A cysteine sits near the end of a leucine-rich helix, just ahead of two lysines. It belongs to our target, a bacterial DUF3221 domain-containing protein, which we approach with an 83-residue minibinder. Every structure and binding outcome here comes from a prediction model, and none has been measured in an experiment.

Here is the target: MKKFKLFVISALLLCSLSACKKQEDSTQAAEVFEAVVLEVSANSILVEPVTGSPELNSSDQFNIPGEDGMELYVGDKVEIEYNGEILETYPAQLGEVYKITLLE

And here is the starting binder: NHHPPPVPVSPKLREEILETLKSILSMAIDYYIEEGEIESREDYEYFVEEFLDVARRTLESMNFSDILIDSLIRQIREEFLNN

Predicted structure:
Amino acid sequence: MKKFKLFVISALLLCSLSACKKQEDSTQAAEVFEAVVLEVSANSILVEPVTGSPELNSSDQFNIPGEDGMELYVGDKVEIEYNGEILETYPAQLGEVYKITLLE
Amino acid sequence: NHHPPPVPVSPKLREEILETLKSILSMAIDYYIEEGEIESREDYEYFVEEFLDVARRTLESMNFSDILIDSLIRQIREEFLNN
């Protein structure tokens, strides 16, 4: 009793974090970030978001499904537009990728 | 046998979760200092670790990925315990 009231903290966390999730579900929009290609595979590329990208807070490596006809090389800078959902695996994955643009 | 995939998290939601955790932790620290339950660096560190354990369990109950949870916990631990 005289110790920390961890049950109250747990309840407060659950309520507050649930409210964050509910707000996200109502307002999710497309997101865009820049990244550097680390590896190129037959069906995907591995990229690292550039310094300053909020996506770096989720992961330093993202596996991106490749686009047909796009020729990318290690070191290329790309812009990735996606649905804003990140599955934080390692490498991380995006929910749905809308477009990959070579930037140089 | 019913393990739904972890909740995908946008960068905005991740930031909101992190800021919420930090805000609650800061408020709780202030409260327990005023109550006299946190009087030393040892008390402070003990409470932060107890809070992080509760936060981990709460995030797990909401089906966030272990990688996300570990990342959030590490970031908060770094900010509050590593000076």

At the outset, the binder's helices lie against that target helix, from F4 to C20, while a short binder strand pairs with the target's I86. Each design modifies the best design so far, and substitutions always refer to the binder.

We begin with P11T+R14Y. The proline rests on the target's P54, E55 and I86, while the arginine touches N57 and S58 and forms a salt bridge with E88. The pair is computed to be unfavorable, and the model cannot place the binder reliably. Losing either the proline's rigidity or the charge pairing could be responsible.

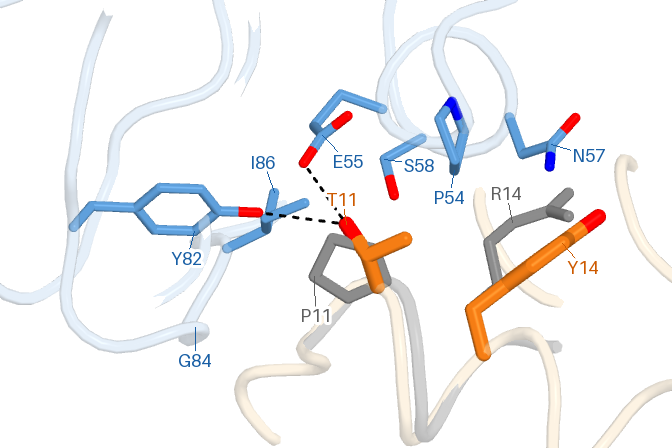
P11T+R14Y near target P54, E55, N57, S58 and I86, with old side chains gray, new ones orange and target residues blue. These views use one predicted model apiece and draw its polar contacts as dashes; some don't hold up in repeat predictions, and the text doesn't count them.

Now take P4R+T58V. P4 has no stable partner, and T58 lies against the target's L13 and L14. This design is computed to be favorable, so both substitutions carry forward. R4 is still unattached, while V58 keeps both leucines and adds target S10. Trading a hydroxyl for a methyl plausibly suits that oily surface, though the arginine may contribute too.

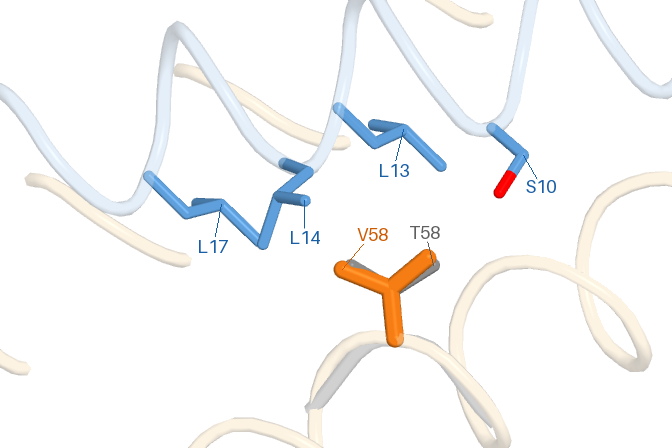
T58V beside target S10, L13, L14 and L17.

In T20M+I24V, the threonine being replaced touches target L17, and the isoleucine touches target L12 and L13. The result is computed to be unfavorable, with no dependable binding geometry. Lengthening one side chain while shortening its neighbor may spoil the fit between helices.

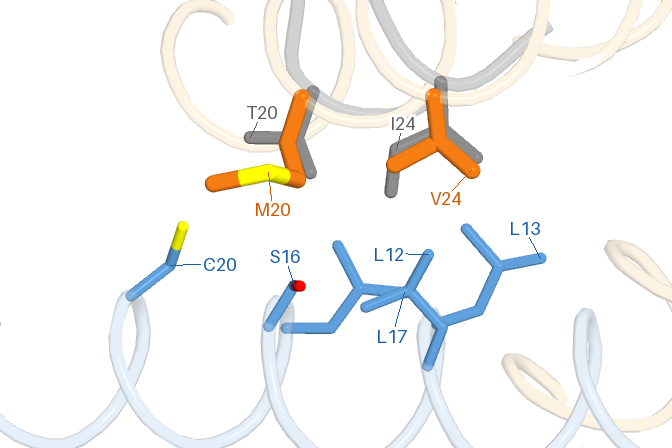
T20M+I24V facing target L12, L13, S16, L17 and C20.

Next comes V7A+L13A+I17V+F64L. Binder V7 touches target K21, and F64 grazes it. Binder L13 meets C20, K21 and E24, and I17 meets target L17. Together they are computed to be strongly unfavorable, and no convincing complex emerges. All four side chains shrink, probably removing too much nonpolar surface.

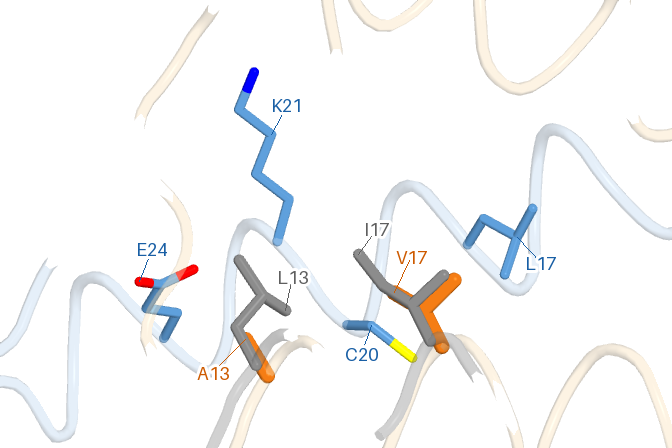
L13A and I17V near target L17, C20, K21 and E24.

What about P8I+L13F+I24L+L68F? P8 rests on target E85 and L68 on E88, while binder L13 and I24 have the partners we just saw. This set is also computed to be strongly unfavorable. The binder's placement becomes uncertain, so there are no contacts to tell us which change matters.

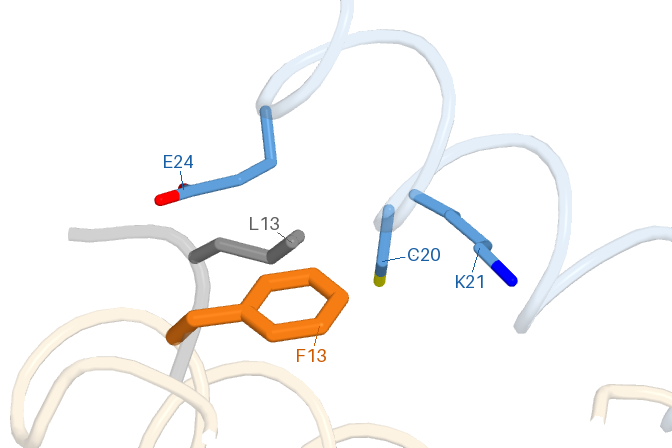
L13F beside target C20, K21 and E24.

Consider V9F+E37M. V9 makes a backbone hydrogen bond to target I86, and E37 touches K3 and F4, hydrogen bonding to the K3 backbone. The change is computed to be unfavorable, again without a trustworthy arrangement. A bulky ring might disturb the strand pairing, or methionine might be a poor replacement for an acid near lysines.

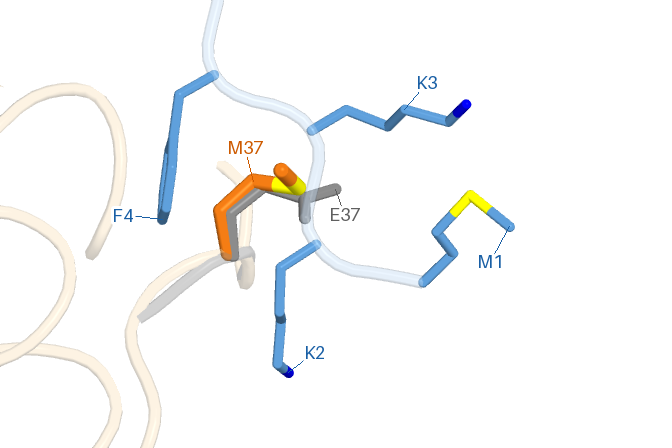
E37M, overlaid on the earlier pose, near target M1, K2, K3 and F4.

With L13D+I17K+A28S+Y32R, we revisit the binder residues facing C20 and L17. A28 just brushes target I9, and Y32 lies on F4 and hydrogen bonds to the K5 backbone. The combination is computed to be strongly unfavorable, and the binder finds no settled position. Three new charges along a largely hydrophobic face would probably be costly to bury.

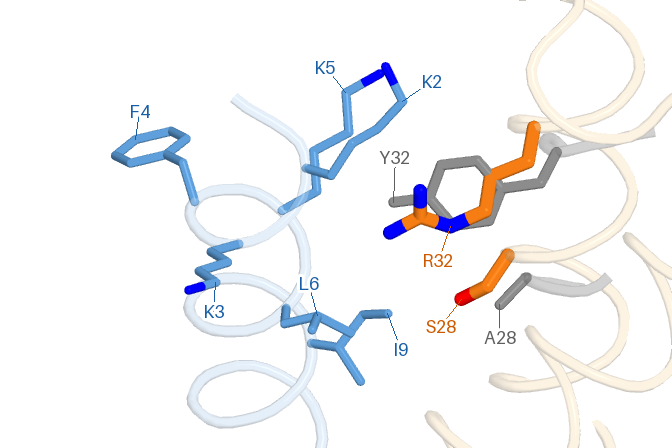
Y32R and A28S near target K2 through L6 and I9.

Let's turn to P6K+P8W+E16R+L21W. The prolines touch target L87 and E85. E16 only skims C20, as L21 does the target's L13 and L17. These substitutions are computed to be favorable, and all four are kept.

Notice that the binder shifts. Its strand leaves I86, and K6, W8 and S10 make backbone hydrogen bonds to target L102, I100 and Y98, respectively. W8 also nestles against G66, M70 and I100. R16 touches C20 and forms a salt bridge with E24, while W21 covers target L13 and L17 and hydrogen bonds to S16. Proline has no backbone NH to donate, so removing two may enable the new pairing, with the tryptophans adding buried surface.

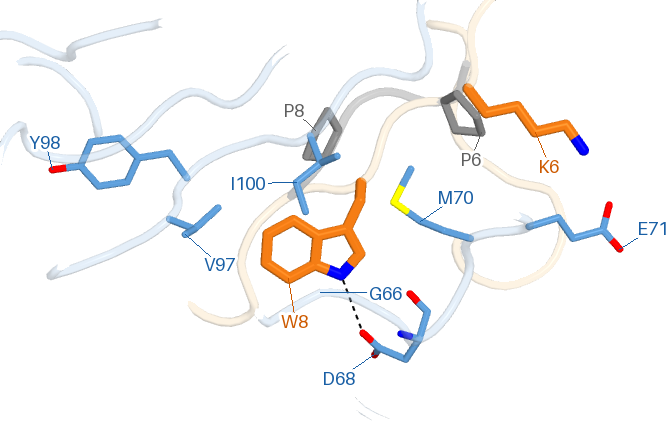
P8W and P6K near target G66, M70, Y98 and I100, with the old binder overlaid on the new pose.

From here we try S10M+L13F. Binder S10 pairs with and touches target Y98, and binder L13 now touches only C20. The design is computed to be favorable and becomes the best design so far. M10 keeps the backbone bond and adds V97 and I100, while F13 spans C20, K21 and Y98. Extra nonpolar packing seems to outweigh lost salt bridges to target E24 and E96. L13F appeared earlier in an unfavorable set, so its value may depend on the pose or the accompanying changes.

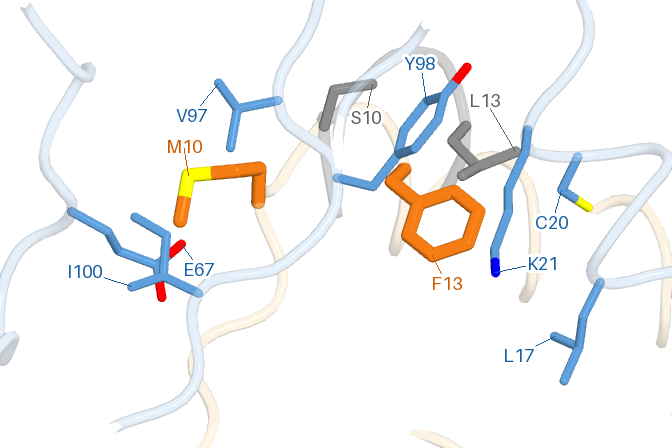
S10M+L13F among target C20, K21, V97, Y98 and I100.

E15R+N63G alters two residues with no lasting contact to the target. It is computed to be strongly unfavorable. Neither replacement gains a partner, and contacts elsewhere to target T101, K21 and the C20 backbone slip away. Reversed charge or a looser loop could act indirectly, but the contacts do not explain so large an effect.

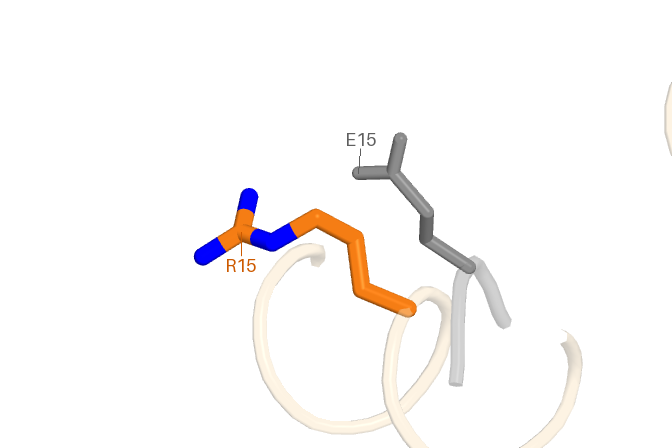
E15R, with no target residue close enough to draw.

Now M62Q+L68F, where the methionine touches target L17 and the leucine has no regular partner. This pair is computed to be favorable, and we keep it. Q62 lies against target L14, while F68 stays off the interface. Binder M10 gains contact with E67 and V58 with target S10, although R14 loses a salt bridge to E67. The helices may settle differently, but the contacts offer no clear cause.

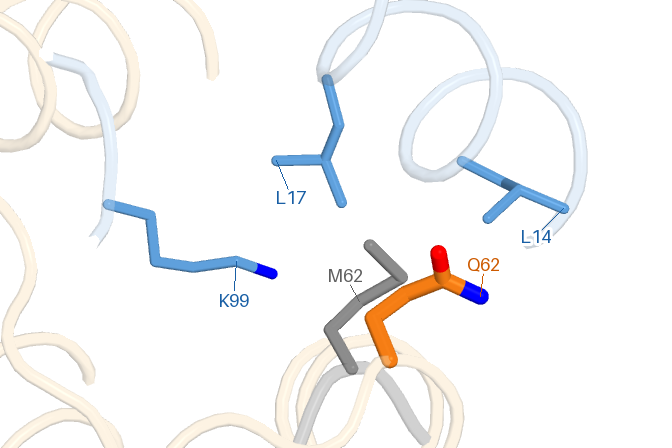
M62Q near target L14, L17 and K99.

Y46F+F47H changes two rings that rest on target F4, with F47 also reaching I9. The outcome is computed to be strongly unfavorable. Both new residues lose steady contact, and binder I38 lets go of F4, although E50 gains a salt bridge to K5. Histidine may be too polar for this patch, or the tyrosine hydroxyl may matter.

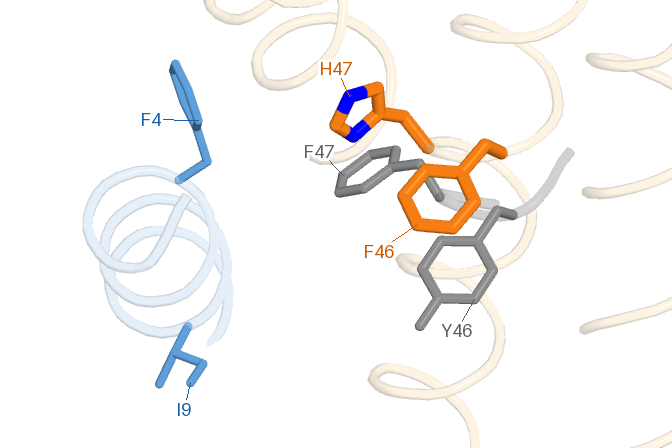
Y46F+F47H beside target F4 and I9.

Then there is W8Y+E50I. Besides its backbone pairing, W8 touches target E67, M70, E71, L72, I100 and L102 and hydrogen bonds to the G69 backbone. E50 touches target L6. The substitutions are computed to be unfavorable. Y8 keeps the pairing and bonds to the E71 backbone, but its packing narrows to M70 and L72. I50 adds F4, while binder F13 slides off C20 and K21. The smaller ring probably fills the pocket less well, though the lost acid could count too.

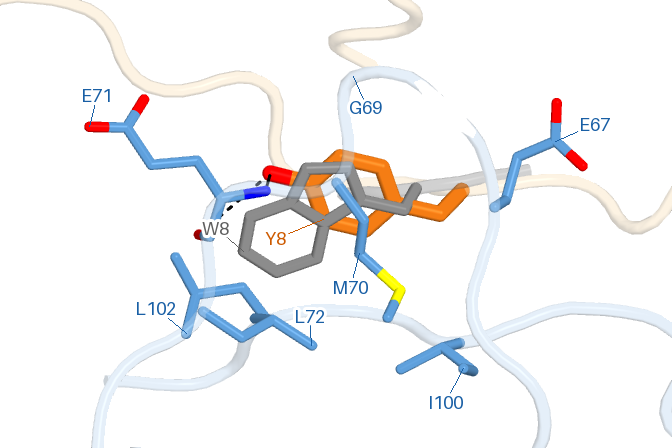
W8Y among target E67, G69, M70, E71, L72, I100 and L102.

In F13Y+I17L, the phenylalanine starts against target C20, K21 and Y98, and the isoleucine against L17 and C20. This too is computed to be unfavorable. The new leucine keeps both partners, but Y13 leaves Y98 and hydrogen bonds to the backbone of target L17. The hydroxyl may pull the ring from a better position, though the leucine's shape could also matter.

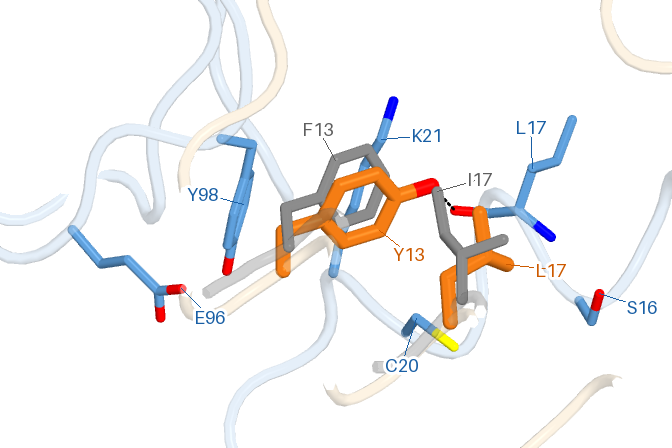
F13Y+I17L near target L17, C20, K21 and Y98.

Take V7E+A28L. V7 touches target K99 and T101, and A28 has no consistent contact. The design is computed to be favorable and becomes the best design so far. E7 retains only K99, and L28 lightly brushes target I9 and L12. Elsewhere, R4 reaches L102 and E37 forms a salt bridge with K5, while Y32 leaves F4. An acid beside K99 may help, although no salt bridge appears there, and leucine may stabilize the binder's helix.

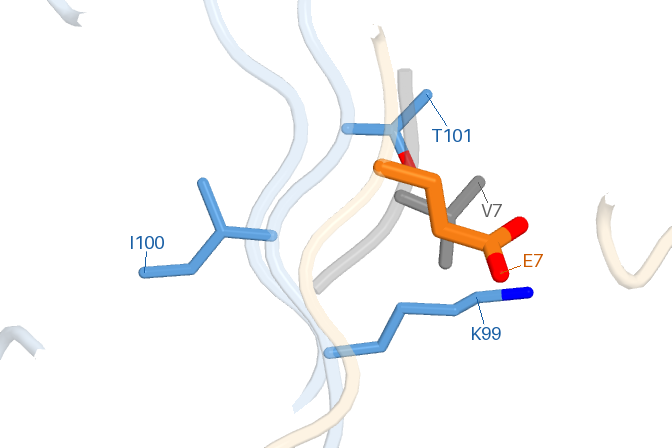
V7E beside target K99, I100 and T101.

With E7G+F13I, we replace that glutamate on K99 and the ring on C20, K21 and Y98. The pair is computed to be strongly unfavorable, leaving no credible docked structure. Glycine may loosen the strand, and isoleucine may not span the gap that the ring fills.

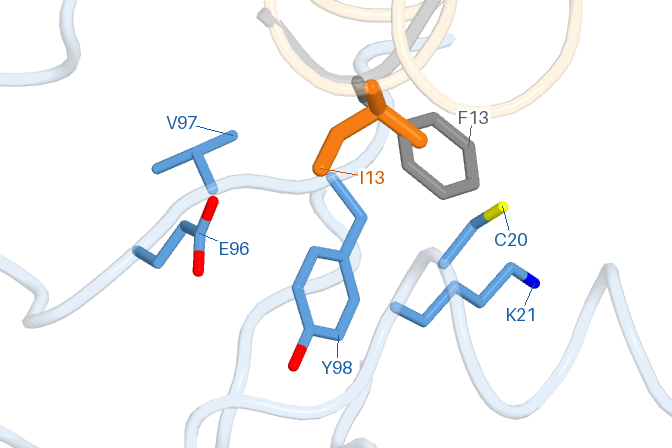
F13I near target C20, K21, E96, V97 and Y98.

The overall best, then, is the design that introduces V7E+A28L. It is predicted to bind far better than the start, with a confidently modelled interface.

Here is its sequence: NHHRPKEWVMPKFRERILETWKSILSMLIDYYIEEGEIESREDYEYFVEEFLDVARRVLESQNFSDIFIDSLIRQIREEFLNN

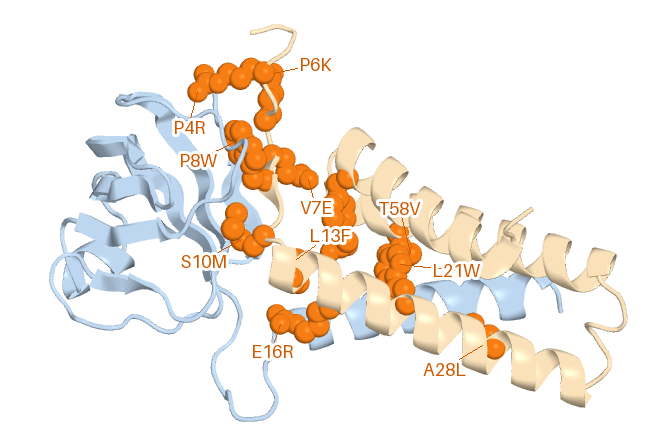
The final complex, with the target pale blue, the binder pale orange and side chains changed from the start as orange spheres.

So what does this target want? The predictions favor a binder that holds two surfaces at once. On the strand side, binder positions 6, 8 and 10 pair their backbones with target L102, I100 and Y98. They favor tryptophan at 8, among M70, L72 and I100, and methionine at 10. Phenylalanine at 13 links target Y98 to C20 on the helix.

Along that helix, the predictions favor hydrophobic binder residues: I17, W21, I24, F47, F51, V54 and V58, covering the stretch from target L6 to C20. Charges fit at the edges, where binder E37 and E50 meet K5, E50 also meets K2, R4 meets D76 and R16 meets E96.

They disfavor proline or glycine in the pairing strand, smaller or charged residues on the hydrophobic face, and more polar rings at 13 and 47. Since the substitutions always come in groups, each of these preferences remains an inference.